Biochemist: The target is Carrier domain-containing protein, possibly just one domain of it, and its sequence is: MKDKVEGIIFAAVDGLSHVLAQPVDCTAGSETALFGAEGQLDSMSLVSLIVSVEEAVEEAFGVAIVLASEKAMSARRSPFASVASLTEHVVTLIGEHAHA
The starting binder is an antibody Fv, with H: for the heavy chain, L: for the light chain and residues counted sequentially along each: VH: QVQLQESGPGLVKPSETLSLTCTVSGSSLTKFILHWVRQPPGKGLEGLGVIIGGGFKAYNSALMSRVTISKDNSKSQVSLKMSSLTAADTAVYYCARFGVSQDHIVWGQGTTVTVSS VL: DIQMTQSPSSLSASLGDRVTISCSASQGINSSLNWYQQKPDGTVKLLIYYANKLHSGVPSRFSGSGSGTDYTLTISSLQPEDIATYYCQQWNLFPQTFGGGTKLEIK

Co-folded model of the target and the binder:
Amino acid sequence: MKDKVEGIIFAAVDGLSHVLAQPVDCTAGSETALFGAEGQLDSMSLVSLIVSVEEAVEEAFGVAIVLASEKAMSARRSPFASVASLTEHVVTLIGEHAHA
Amino acid sequence: QVQLQESGPGLVKPSETLSLTCTVSGSSLTKFILHWVRQPPGKGLEGLGVIIGGGFKAYNSALMSRVTISKDNSKSQVSLKMSSLTAADTAVYYCARFGVSQDHIVWGQGTTVTVSS
Amino acid sequence: DIQMTQSPSSLSASLGDRVTISCSASQGINSSLNWYQQKPDGTVKLLIYYANKLHSGVPSRFSGSGSGTDYTLTISSLQPEDIATYYCQQWNLFPQTFGGGTKLEIK
């Protein structure tokens, strides 16, 4: 599951290249910075990424998740900071949906 | 094209809660950022917060304890609630929509709110 | 929140003058910055997006420049209809924040 989710996130990040001033540099792999003070995305690109990942997760796993809750966006450790943190966040949300 | 219209009360008493609605026509809310902005008389623009199509919200840190933004995608409406009003909250309140393309930013005409006893 | 510091707060200039307005962010904003014009009647219009891209229908005398933390709006030849207050706004991080404004008047 984790590897499939990470693949979804990388594909969604790659899909942003046409709306960004610069493509996201993914050479850091799972540690690729996404959103935040050191992130490569602006707020509009983050919105596009969120929509793409939510859609792909529903297609792949049959579950509708909400990535950008108030709790998620206000946390000291933002789930949107890196590919790794977003992967963990998505995996957690899929697991919570399975137990609801 | 895309139009935004703010609506709500013109006069509210101190300590009460302000409720404003922004109605968006000509577009869905799903991929856009909707922004609430105010301008007190003779002062600059102050962002209050934003909501995105998936439901995420981000608030001005100075106001976040008193402000709630919500949306209703089926009615194409975004709402602002602000509690514990004081005279300092007297302002023109605007909604603005940011599109996926930054050249599609739309502002509402604004609605004047006066907070007075 | 990213603080946006705009200068000057007010400016008087003559018709035909070249006018510059500065906007400084408390951290890098990746050129994710807009310039707005607010007319005296309160109407707000987008002038420049992505720091340097001219919005459709905006006269070519308006231009934007800058990168990182420092940005500039330029009016190459001031016209009477340019009497307005000008605001910068960053949209790199949430919440989006505005500069304090620059009120532009004609001498």

Structural biologist: Structures and outcomes here are all computed; none is a measured affinity.

Biochemist: Take H:p.Ile52Leu first. Ile52 sits in CDR-H2 and packs against target Val47. Does leucine do the same job?

Structural biologist: The edit is predicted to weaken binding, so the baseline keeps isoleucine. Ile52 has a modelled contact with Val47, whereas Leu52 has no reliably modelled position. Both side chains are greasy and equal in size, so the difference may lie in where they branch.

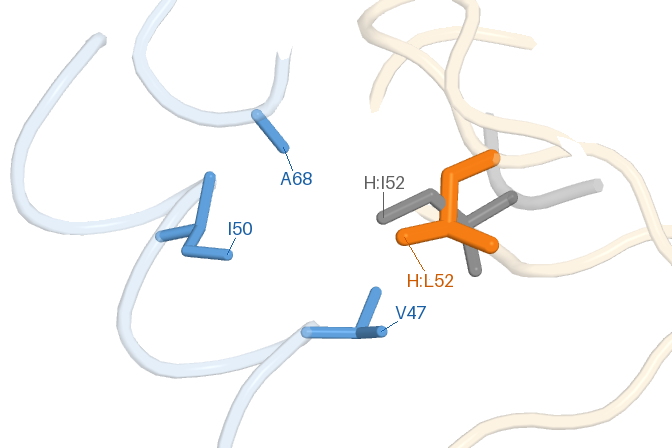
Close-up of H:p.Ile52Leu, with the old side chain in gray, the new one in orange and target residues Val47, Ile50 and Ala68 in blue. Throughout, dashed lines are the polar contacts of just the one model drawn; the discussion ignores those that don't recur across predictions.

Biochemist: Now L:p.Leu93Ile, in CDR-L3. Leu93 lies against target Phe35 and Gly36, and isoleucine is just as hydrophobic.

Structural biologist: The predicted effect is negative, and Leu93 stays. The model cannot place Ile93 with confidence, so its contacts can't be compared. Shape probably matters here as well as hydrophobicity.

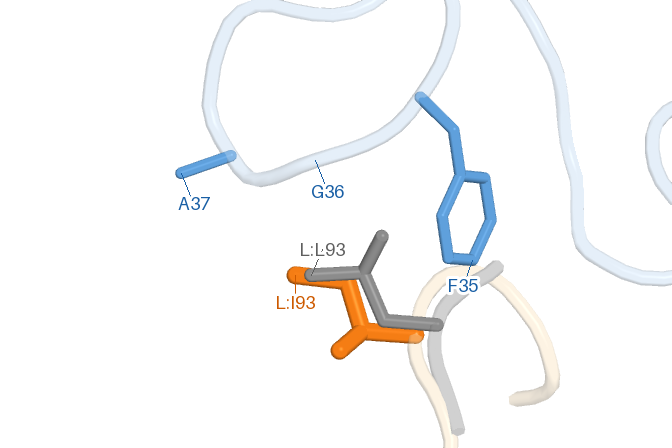
Close-up of L:p.Leu93Ile, the variant laid onto the earlier design's pose, with target residues Phe35, Gly36 and Ala37.

Biochemist: H:p.Val100Leu enlarges a CDR-H3 side chain that makes only light contact with target Met44 and Ser48. Does the extra bulk help?

Structural biologist: It is predicted to be neutral, and the baseline retains Val100. Leu100 does pack against target Val19, Met44 and Ser45, but that added contact brings no predicted gain. The contacts alone don't say why.

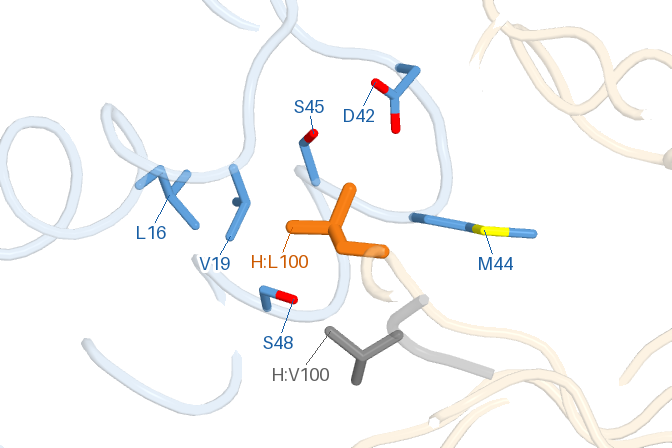
Close-up of H:p.Val100Leu, with target residues Leu16, Val19, Asp42, Met44, Ser45 and Ser48.

Biochemist: Next is L:p.Trp91Phe in CDR-L3. Trp91 packs on target Asp42 and Met44, and its backbone hydrogen-bonds to Ser43. The edit swaps a large aromatic for a smaller one.

Structural biologist: This variant outperforms the baseline in silico by a large margin and replaces it. Phe91 keeps every one of those contacts. Nearby, L:Ser32 and L:Tyr50 now pack on Asp42, while H:Phe56 loses a backbone hydrogen bond with target Ala68. A plausible reading is that the smaller ring preserves the aromatic contact while letting its neighbors settle closer.

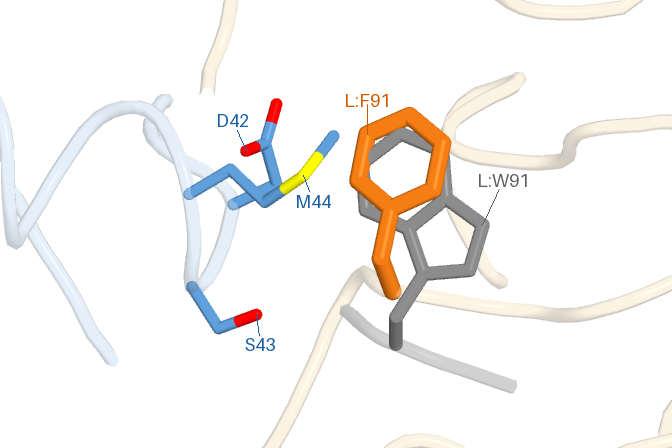
Close-up of L:p.Trp91Phe, with target residues Asp42, Ser43 and Met44.

Biochemist: On that new baseline, consider L:p.Asn34Thr/p.Asn92Thr. Asn34, in CDR-L1, has no steady target contact; Asn92, in CDR-L3, shares a backbone-to-backbone hydrogen bond with target Ser43.

Structural biologist: Together they make no appreciable predicted difference, and both asparagines stay in the baseline. Thr34 still lacks a steady contact, and Thr92 keeps the bond to Ser43. That bond doesn't use the side chain, which probably explains the tolerance at 92.

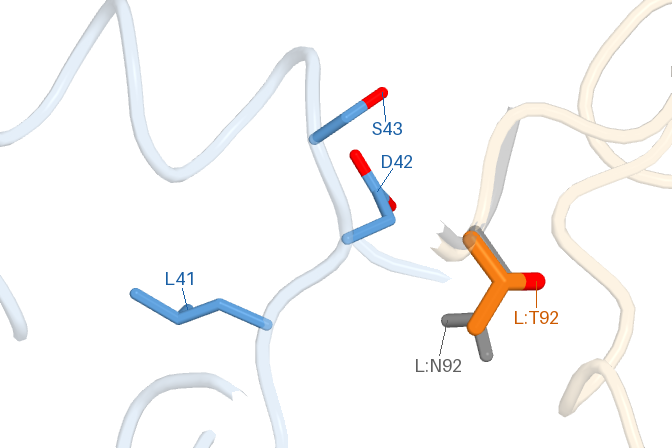
Close-up of L:p.Asn92Thr, with target residues Leu41, Asp42 and Ser43.

Biochemist: Back to CDR-H2 with H:p.Ile52Tyr, which puts a large, partly polar ring where Ile52 packs on target Val47.

Structural biologist: The variant is predicted to be strongly deleterious, and Ile52 stays. Yet Tyr52 gains contacts: it packs on Val47, Ile50 and Val51 and hydrogen-bonds to target Glu54, while L:Tyr50 picks up a hydrogen bond to Ser45. More contacts don't mean a better prediction. Perhaps the site has no room for so large a side chain without strain elsewhere.

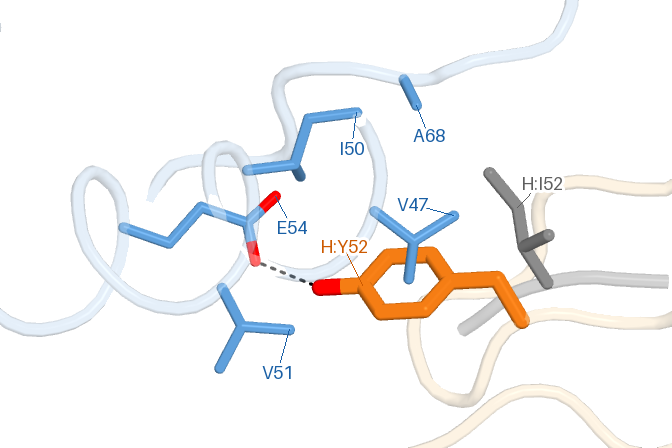
Close-up of H:p.Ile52Tyr, with target residues Val47, Ile50, Val51, Glu54 and Ala68.

Biochemist: H:p.Lys57Ala removes a positive charge near target Glu70, at the edge of CDR-H2. Is that charge needed?

Structural biologist: Apparently not in this context: the edit is predicted to be neutral, and the baseline keeps Lys57. Lysine makes only slight contact with Glu70 here, and so does alanine, while H:Phe56 comes to pack on Glu70. With so little contact to lose, a small effect is unsurprising.

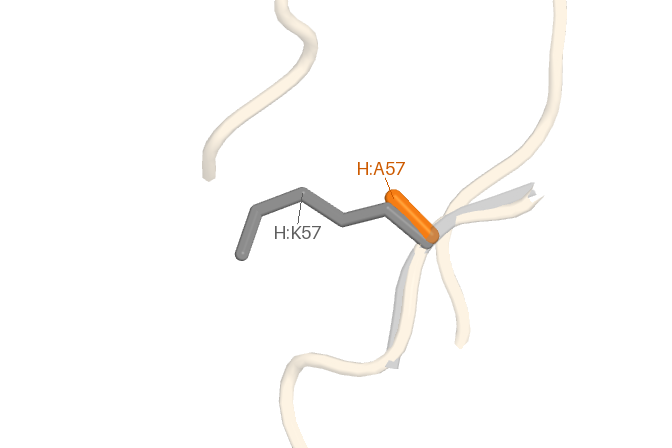
Close-up of H:p.Lys57Ala, where no target residue is close enough to be drawn.

Biochemist: Then H:p.Gly54Ala/p.Phe56Met, also in CDR-H2. Gly54 grazes target Val66, Ala68 and Ser69, and Phe56 packs on Met73.

Structural biologist: The pair underperforms in silico, so neither edit is carried forward. Met56 reaches Ile50, Ala68 and Met73, but Ala54 touches only Val66, lightly, and H:Val100 no longer packs on Val19. Losing the aromatic ring may hurt, though this variant can't separate that from the change at 54.

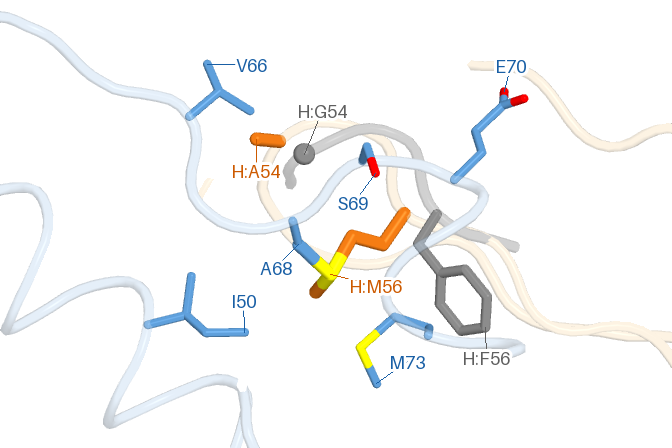
Close-up of H:p.Gly54Ala/p.Phe56Met, with target residues Ile50, Val66, Ala68, Ser69, Glu70 and Met73.

Biochemist: H:p.Gly53Tyr gives a side chain to a CDR-H2 position that has no steady target contact.

Structural biologist: It is predicted to strengthen binding and becomes the baseline, alongside L:Phe91. Tyr53 packs on target Val51 and Glu54 and hydrogen-bonds to Glu54. Elsewhere, H:Phe56 has its backbone bond with Ala68, H:Val100 gains a backbone bond to Ser48, and H:Gln102 packs on Met44; packing by H:Val100 on Val19 and L:Tyr50 on Ala21 is lost. Tyrosine likely suits the spot because it offers both a ring and a polar group.

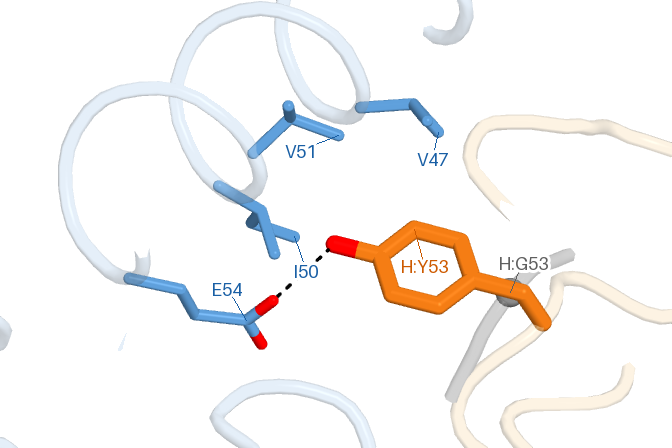
Close-up of H:p.Gly53Tyr, with target residues Val47, Ile50, Val51 and Glu54.

Biochemist: What about H:p.Gln102Gly with L:p.Asn30Tyr? Gln102, in CDR-H3, now packs on target Met44, while Asn30, in CDR-L1, brushes Ala21 and Gly39.

Structural biologist: The predicted effect is negative, and both original residues remain. Gly102 has no steady target contact, and neither does Tyr30. Glycine has no side chain to cover Met44, a likely cost, but the two edits can't be scored apart.

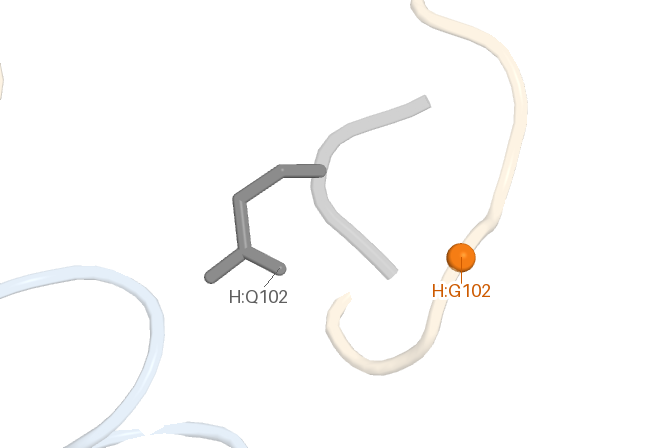
Close-up of H:p.Gln102Gly, the old binder laid onto the new pose, where no target residue is close enough to be drawn.

Biochemist: Another pair: H:p.Val100Tyr/L:p.Phe94Asn. Val100's backbone bonds to target Ser48, and Phe94 packs on Phe35 and Ser43 from CDR-L3.

Structural biologist: This one is predicted to weaken binding severely, and the baseline is unchanged. Neither new side chain can be placed with confidence. Swapping a greasy ring for polar asparagine beside Phe35 looks unfavorable, as does a bulky tyrosine at 100, but the blame can't be divided.

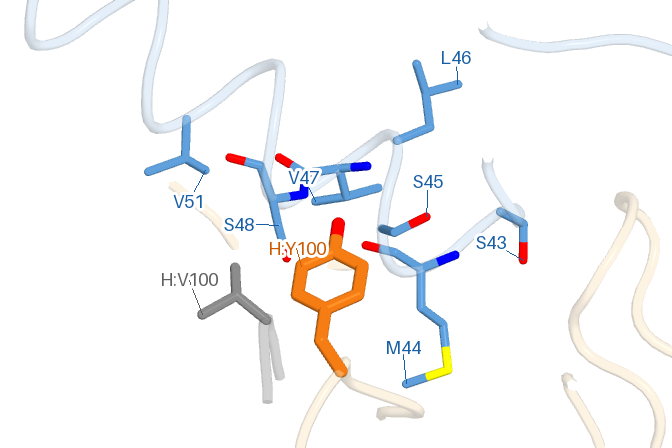
Close-up of H:p.Val100Tyr, the variant laid onto the earlier design's pose, with target residues Ser43, Met44, Ser45, Leu46, Val47, Ser48 and Val51.

Biochemist: H:p.Phe56Leu tests position 56 alone. Phe56 packs on target Ala68 and Met73 and has its backbone bond with Ala68.

Structural biologist: Leucine is predicted to be deleterious, so Phe56 stays. All the listed contacts survive, so they don't explain the drop. The loss of aromaticity is a reasonable suspect.

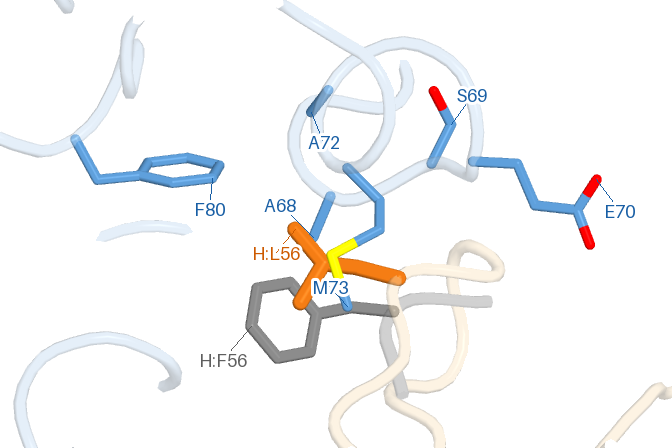
Close-up of H:p.Phe56Leu, with target residues Ala68, Ser69, Glu70, Ala72, Met73 and Phe80.

Biochemist: On the light chain, L:p.Lys53Arg/p.Gln96Trp. Lys53, in CDR-L2, lightly touches target His18 and Val19; Gln96, in CDR-L3, hydrogen-bonds to Ser43.

Structural biologist: The pair outperforms the baseline in silico, and both edits are carried forward. Arg53 hydrogen-bonds to the backbone of Val19. Trp96 keeps the bond to Ser43 and adds packing on Met44, while L:Tyr50 gains a hydrogen bond to Ser45. Trp96's large aromatic surface plausibly suits Met44, but the share owed to each edit is unknown.

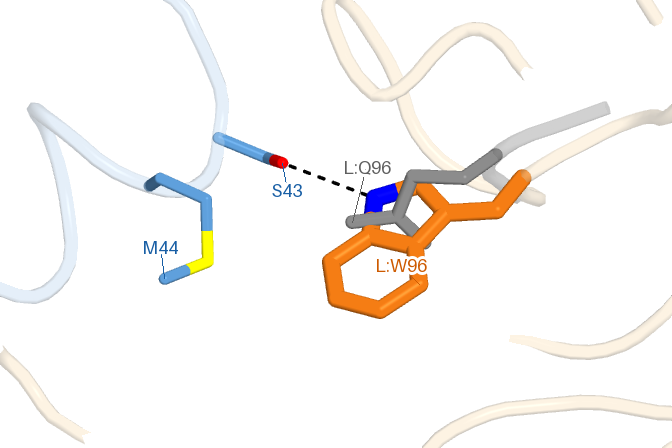
Close-up of L:p.Gln96Trp, with target residues Ser43 and Met44.

Biochemist: H:p.Phe56Tyr/L:p.Ser32Ala keeps a ring at 56 and strips a hydroxyl from CDR-L1. Phe56 now packs on target Ala68, Ala72, Met73 and Phe80; Ser32 packs on and hydrogen-bonds to Asp42.

Structural biologist: Predicted binding is about level, and the baseline keeps Phe56 and Ser32. Tyr56 retains all of Phe56's contacts, consistent with a preference for an aromatic there. Ala32 still packs on Asp42 but loses the hydrogen bond, which therefore may matter little, unless one edit offsets the other.

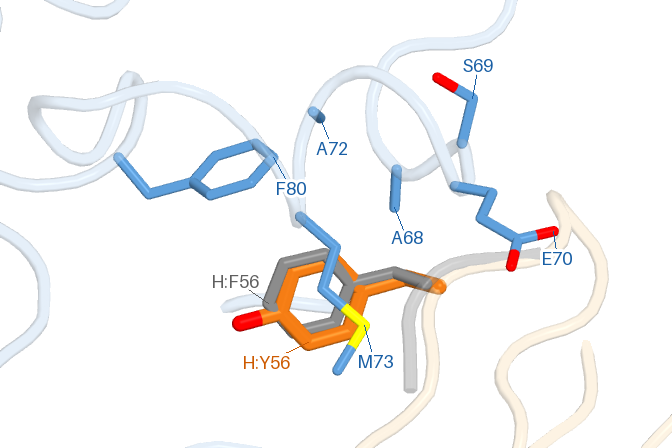
Close-up of H:p.Phe56Tyr, with target residues Ala68, Ser69, Glu70, Ala72, Met73 and Phe80.

Biochemist: H:p.Gly54Ser changes position 54 by itself, adding a small polar side chain near target Ala68.

Structural biologist: It is predicted to be deleterious, and Gly54 stays. Ser54 packs on Ala68 and hydrogen-bonds to its backbone, and L:Arg53 gains a bond to the backbone of Leu20. In exchange, H:Gly55 and H:Phe56 lose their backbone bonds with Ala68, and H:Ile52 stops packing there. Even a small side chain seems to disturb this tight stretch.

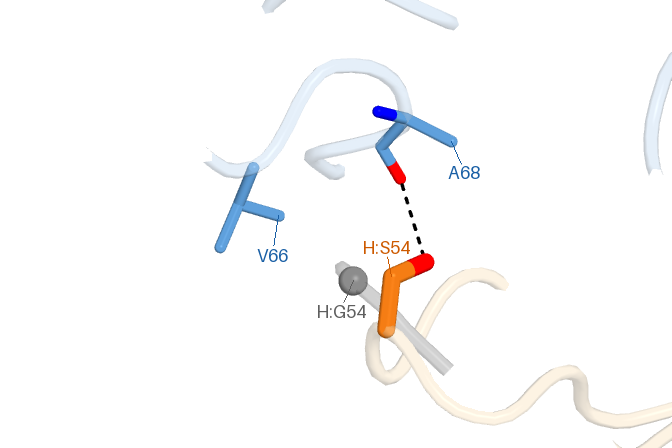
Close-up of H:p.Gly54Ser, with target residues Val66 and Ala68.

Biochemist: And L:p.Tyr50Leu? Tyr50, in CDR-L2, packs on target Asp42 and hydrogen-bonds to Asp42 and Ser45.

Structural biologist: The edit is predicted to weaken binding, so Tyr50 remains. Leu50 only skims Val19 and Asp42, and both hydrogen bonds vanish. A purely greasy side chain can't replace them beside an acidic residue and a serine.

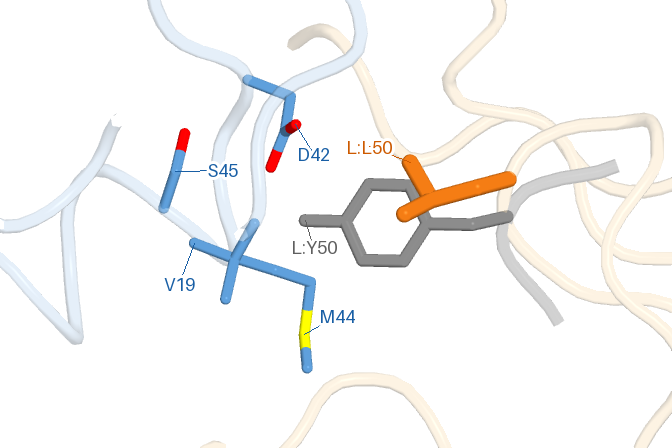
Close-up of L:p.Tyr50Leu, with target residues Val19, Asp42, Met44 and Ser45.

Biochemist: So which design stands as the overall best?

Structural biologist: The baseline carrying H:p.Gly53Tyr and L:p.Lys53Arg/p.Trp91Phe/p.Gln96Trp, predicted to be far stronger than the start: VH: QVQLQESGPGLVKPSETLSLTCTVSGSSLTKFILHWVRQPPGKGLEGLGVIIYGGFKAYNSALMSRVTISKDNSKSQVSLKMSSLTAADTAVYYCARFGVSQDHIVWGQGTTVTVSS VL: DIQMTQSPSSLSASLGDRVTISCSASQGINSSLNWYQQKPDGTVKLLIYYANRLHSGVPSRFSGSGSGTDYTLTISSLQPEDIATYYCQQFNLFPWTFGGGTKLEIK

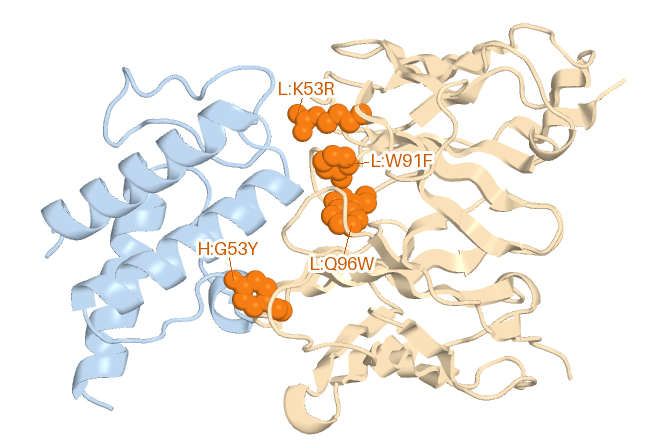
The whole complex, target in pale blue and binder in pale orange, with side chains that differ from the start as orange spheres.

Biochemist: What, then, does this target want from a binder?

Structural biologist: The predictions favor a snug, mostly hydrophobic center with polar contacts around it. On the heavy chain, keep isoleucine at 52 against Val47, since leucine and tyrosine both fare worse. Place tyrosine at 53 for Val51 and Glu54, leave glycine at 54, and keep an aromatic at 56 over Ala68 and Met73. Position 100 accepts valine or leucine; tyrosine is suspect, though tested only in a pair. Lys57 forms a salt bridge with Glu70 in the best model, but alanine was neutral in an earlier baseline, so its value is unsettled.

On the light chain, favor phenylalanine at 91, leucine at 93 and tyrosine at 50, the last for its hydrogen bonds to Asp42 and Ser45. Arginine at 53 and tryptophan at 96 are favored as a pair. Phe94 and H:Gln102 look worth keeping, with the doubt that comes from paired edits. Above all, avoid judging an edit by contact count: H:Tyr52 and H:Ser54 both gain contacts of their own, yet are predicted to bind less well.